# A minibinder for a bacterial polyketide cyclase

The target is a bacterial polyketide cyclase.

Target sequence: MLNDYHFITHWRVRGKVDEIIDILADAEDLPRWWPSVYIEVKKRGDIVELYTKGWLPYTLRWSFRVIETKPDGFIIEAFGDFVGRGEWTLTQSGDDVDITYDWRIRAEKPLLKLFSPILKPIFAANHRWAMARGEESLKIELARRHGEPHSEPPKATFR

Starting binder: SLYERLARAAERFEPRDDLLAFIIAAFAIFEEDERGGSSPEDRRRAYRLFRRELRRYFRRRRQ

All structures here are predicted, and every verdict on binding is computed from them rather than measured.

## Helix 2 and the target loop around Pro57

The E31F mutation seems to hurt predicted binding badly relative to the starting design, our first reference. The binder's Glu31 lies against the target's Tyr58 and Thr59, hydrogen-bonds to Thr59 and forms a salt bridge with Lys109. A phenyl ring can supply neither polar interaction, which may be why the variant has no reliable placement.

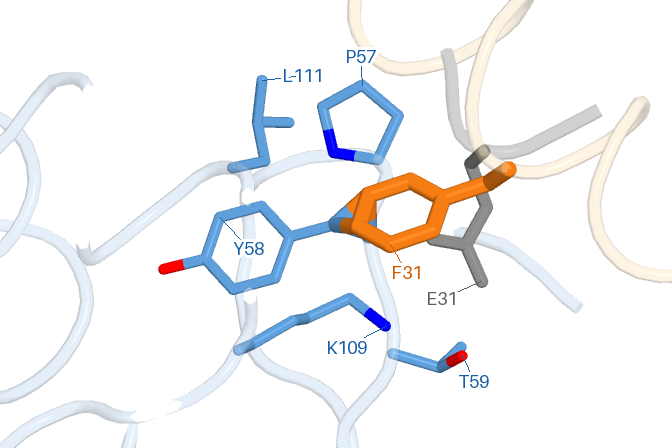
E31F near the target's Tyr58, Thr59 and Lys109, with the old side chain gray, the new one orange and target residues blue. In every panel, a dashed line is a polar contact in that particular model; the description keeps to bonds found in a majority of the models.

Against the reference, R16E, F27I and R55L together are predicted to be far worse. The binder's Phe27 contacts the target's Leu56, Pro57, Tyr58, Leu111, Leu119 and Phe123, while neither arginine touches the target consistently. The resulting complex is too uncertain to separate the three effects.

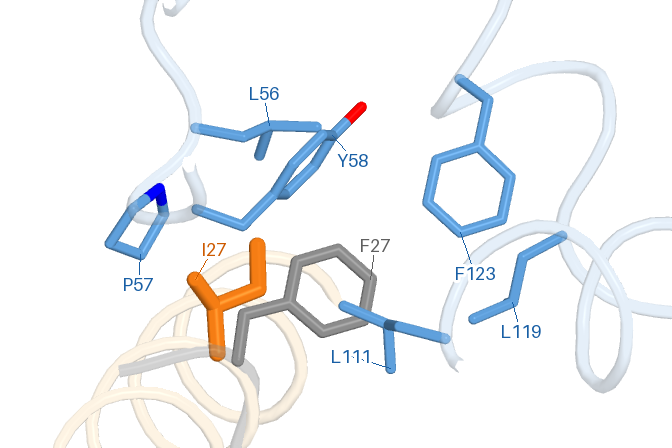
F27I overlaid on the reference pose, among the target's Leu56, Pro57, Leu111 and Phe123.

I'd call P15R a predicted gain, and this variant becomes the reference. Position 15, in the binder's helix 1, makes no lasting target contact before or after, so contacts do not explain the result. Replacing proline might steady the helix.

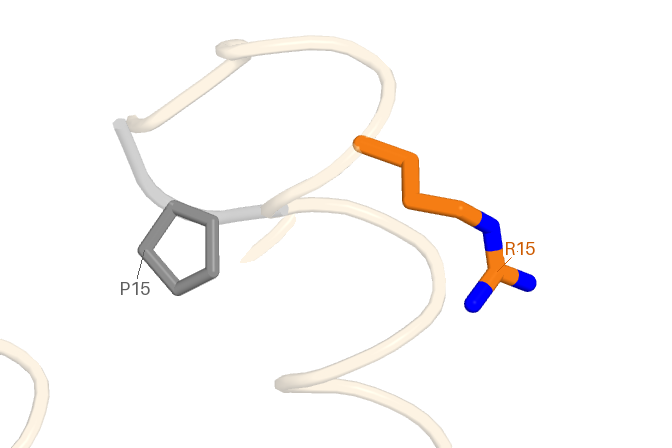
P15R, with the earlier binder overlaid on the variant's pose and no target residue close enough to draw.

Introduced together, A28L, E31Q and E34P are a large setback for predicted binding, leaving the pose unresolved. The binder's Ala28 rests on the target's Pro57, and Glu31 and Glu34 both pair with the target's Lys109. Crowding, two lost charges and a proline within helix 2 could each contribute.

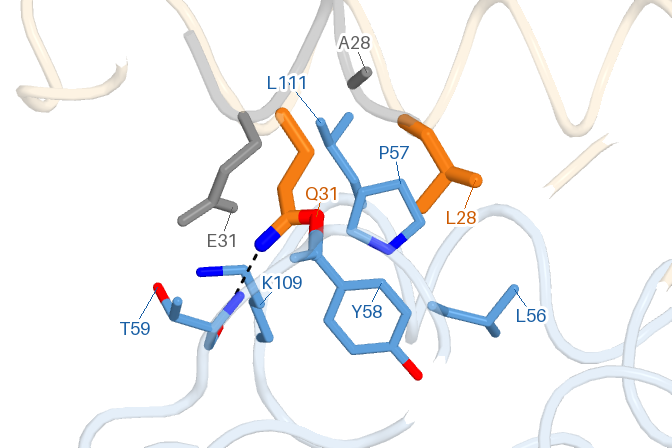
E31Q and A28L beside the target's Pro57, Tyr58, Thr59 and Lys109.

If A28L and F58Y are made, the binder is expected to bind far worse, and no dependable complex emerges. Leucine again adds bulk by the target's Pro57. The binder's Phe58, in helix 3, touches the target's Ile118 and Leu119, nonpolar neighbors that may not suit a hydroxyl. Either mutation could be responsible.

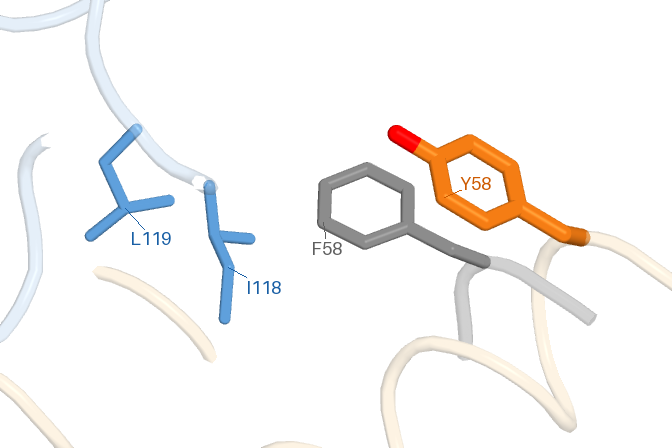
F58Y next to the target's Ile118 and Leu119.

The E31L mutation seems to weaken predicted binding sharply, with no settled pose. Like phenylalanine, leucine cannot hydrogen-bond to the target's Thr59 or Lys109. Two single mutations now suggest that this site needs a polar side chain.

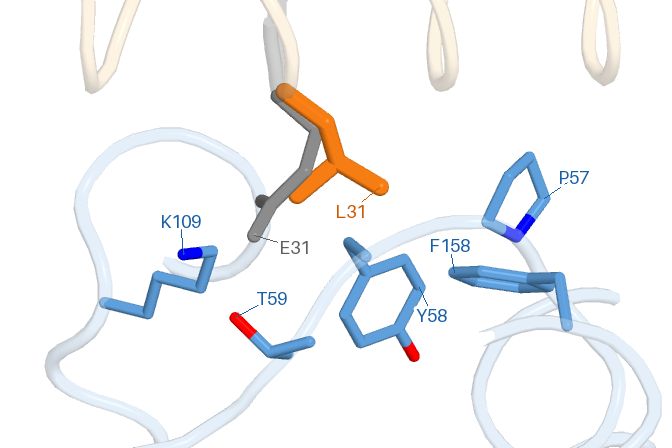
E31L superimposed on the reference pose, near the target's Tyr58, Thr59 and Lys109.

## Helices 2 and 3 along the target's Leu111 to Phe123

Compared with the reference, E4R, F27I and R35Q are computed to bind better, and all three are carried forward. Binder positions 4 and 35 have no persistent target contacts in either form. Ile27 keeps the hydrophobic partners of Phe27 except the target's Tyr58. The binder's Phe30 gains the target's Leu114 and Phe115, and Glu34 gains Pro110. Meanwhile, the binder's Leu54 leaves the target's Phe115 and Ile118, and Glu31 no longer rests against Thr59, though it still bonds to that backbone.

The smaller side chain may let helix 2 settle differently, but no mutation is isolated. F27I also appeared in a much poorer variant, so its companions or background evidently matter.

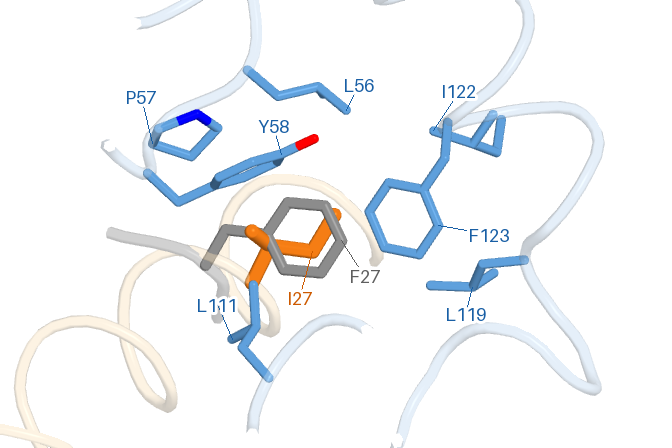
F27I among the target's Leu56, Pro57, Tyr58, Leu111, Leu119 and Phe123.

I'd call E34D, R43Y and F50Y a heavy predicted loss. The binder's Glu34 reaches the target's Lys109, Pro110 and Leu111, including a hydrogen bond to the Leu111 backbone. The shorter Asp34 holds none of these. In helix 3, Tyr50 keeps the target's Phe115 but loses Ile118 and Leu119, and the binder's Tyr47 also loses Ile118. Tyr43 leans on the target's Leu114, which Arg43 only grazed, but that apparently cannot compensate.

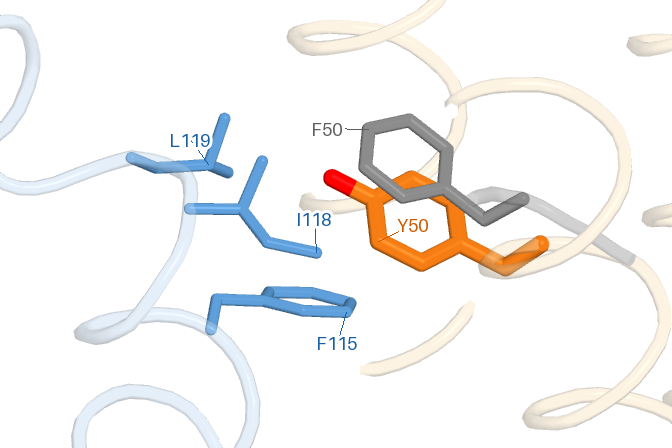
F50Y beside the target's Phe115, Ile118 and Leu119.

Combined in this binder, I27V, E31Y and E34L set predicted binding far back, and the docking becomes uncertain. Valine offers less surface to the hydrophobic patch around the target's Leu111 and Leu119. The other mutations remove both salt bridges to the target's Lys109, plausibly adding to the damage.

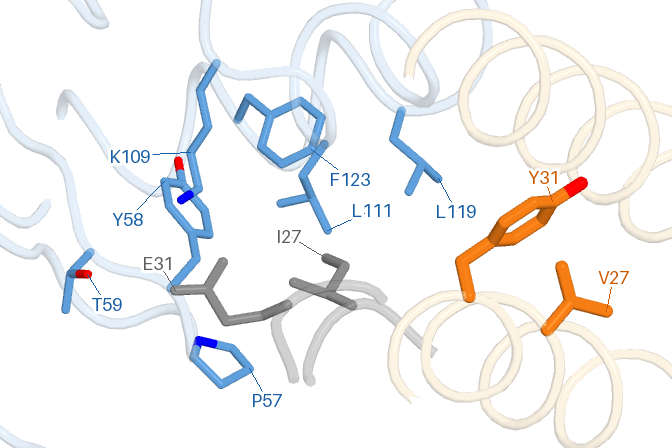
I27V and E31Y overlaid on the reference pose, near the target's Pro57, Lys109, Leu111 and Leu119.

If A28Y and R43V are made, predicted binding is much worse, without a trustworthy pose. The binder's Arg43 only brushes the target's Leu114, so I suspect the large ring replacing Ala28 against the target's Pro57, although it is not tested alone.

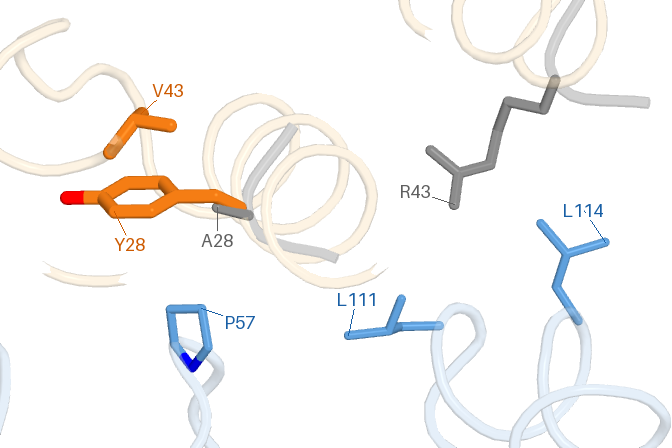
A28Y and R43V with the target's Pro57, Leu111 and Leu114.

The I24D and I27F pair seems to do severe harm, and the prediction cannot place the binder with confidence. Phenylalanine was tolerated at position 27 in earlier references. The likelier cause is a charge replacing the binder's Ile24, which covers the target's Trp55 and Pro57.

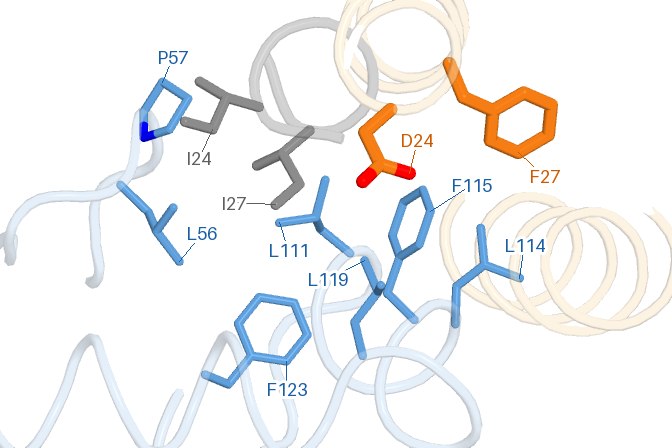
I27F and I24D superimposed on the reference pose, near the target's Leu56, Pro57, Leu111 and Phe123.

Relative to the reference, L20D, E31V and R43D are predicted to be far worse, with no clear binding mode. The binder's Leu20 has no regular target contact, and Arg43 has little. Val31 cannot reproduce the glutamate's bonds to the target's Thr59 and Lys109, though the two new aspartates may also contribute.

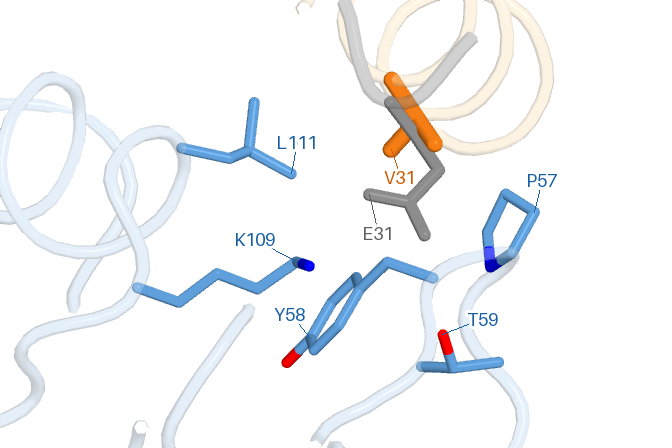
E31V facing the target's Tyr58, Thr59 and Lys109.

I'd call I24T, A28I and Y47V a major predicted loss, again with an undetermined pose. The first two make the binder more polar at one contact with the target's Pro57 and bulkier at another. The binder's Tyr47 lies across the target's Leu114, Phe115 and Ile118 and hydrogen-bonds to the Leu114 backbone. Valine lacks both its reach and its hydroxyl, but the blame cannot be divided.

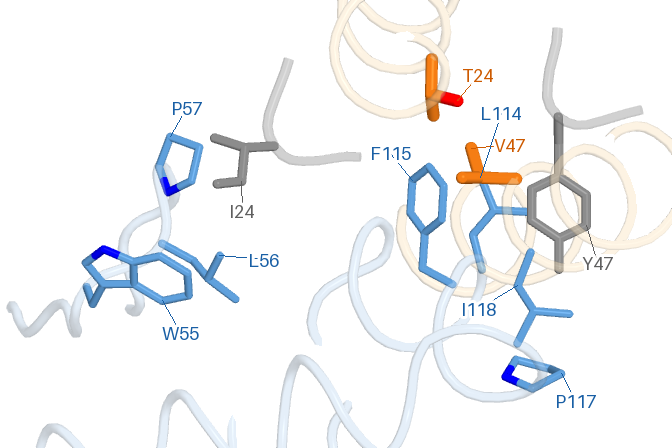
Y47V and I24T overlaid on the reference pose, with the target's Trp55, Pro57, Leu114, Phe115 and Ile118.

## Helix 2 from the target's Lys109 to Trp55

Introduced into the current reference, E31F is a large setback for predicted binding. This time the contacts can be read. The binder's Phe31 touches the target's Tyr58, Lys109, Leu111 and Leu112 but forfeits the hydrogen bond and salt bridge. The binder's Ile27 also loses the target's Leu111 and Phe123, and Phe30 loses Leu114. New nonpolar contact seems a poor trade for polar bonds and neighboring packing.

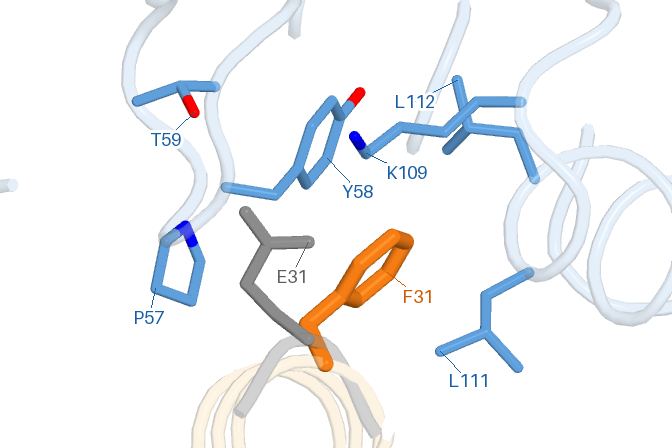
E31F among the target's Tyr58, Thr59, Lys109, Leu111 and Leu112.

If I23T and E31Q are made, the binder is expected to bind worse, though less drastically. The binder's Gln31 hydrogen-bonds to the target's Thr59 and Lys109 but has no salt bridge. Thr23 still touches the target's Leu119 with a smaller, more polar side chain, and the binder's Ile27 trades the target's Phe123 for Tyr58. Either mutation could carry the cost.

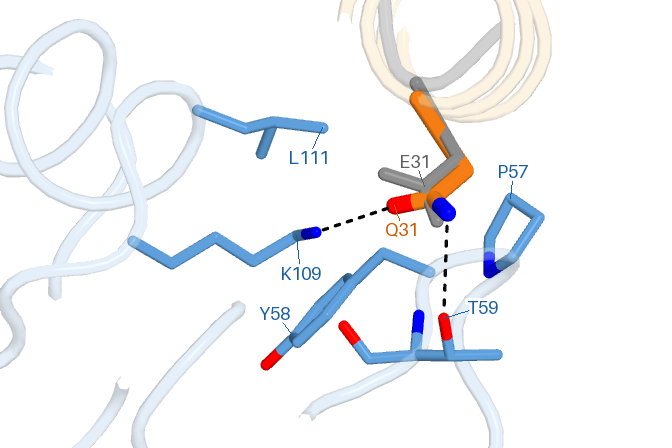
E31Q near the target's Tyr58, Thr59 and Lys109.

The L20W and E31N pair seems to help predicted binding, and both mutations are kept. Where Leu20 made no sustained contact, the binder's Trp20 reaches the target's Trp55, Leu56 and Ile122. Asn31 gives up the salt bridge and the bond to the target's Thr59, but stays against Tyr58 and hydrogen-bonds to Lys109. The binder's Ile27 also gains the target's Tyr58. The added hydrophobic surface plausibly drives the gain, though neither mutation is isolated. Evidently a charge at position 31 is dispensable in this setting.

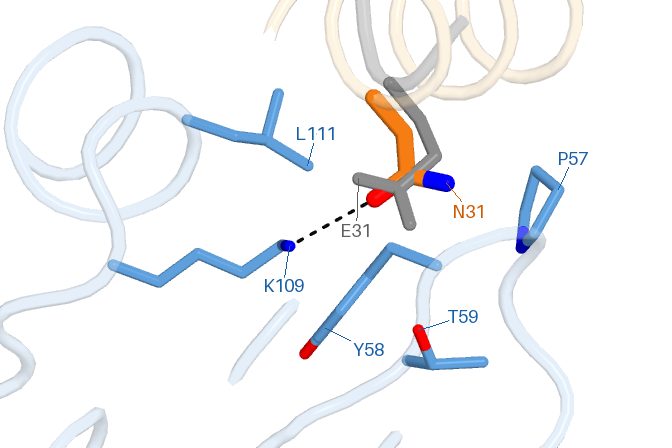
E31N beside the target's Tyr58, Thr59 and Lys109.

## The whole interface

This last variant is the best overall, carrying E4R, P15R, L20W, F27I, E31N and R35Q. Its modelled interface is confident, and it is predicted to bind far better than the start.

Final binder: SLYRRLARAAERFERRDDLWAFIIAAIAIFNEDEQGGSSPEDRRRAYRLFRRELRRYFRRRRQ

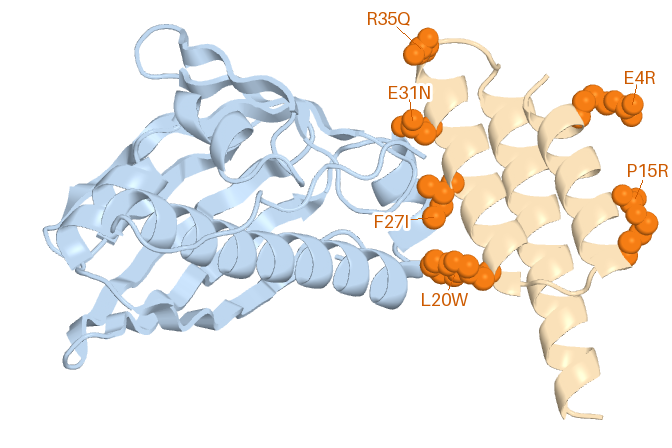
The final complex, with the target pale blue, the binder pale orange and side chains that differ from the start as orange spheres.

The predictions favor a broad hydrophobic face with a polar edge. On binder helix 2, Trp20, Ile23, Ile24, Ile27 and Phe30 cover the target's Trp55 to Tyr58 loop and its helical residues Leu111, Leu114, Phe115, Leu119 and Ile122. On helix 3, aromatic Tyr47 and Phe50 meet the target's Phe115 and Ile118, with Tyr47 also bonding to the Leu114 backbone. At the edge, the target's Lys109 is best served by a hydrogen-bonding side chain at binder position 31 and a full-length glutamate at 34.

The clearest thing to avoid is a hydrophobic residue at binder position 31. The predictions also disfavor enlarging Ala28, adding polarity at 23, 24 or 50, and shortening Glu34 or Tyr47, although those lessons come only from combined mutations.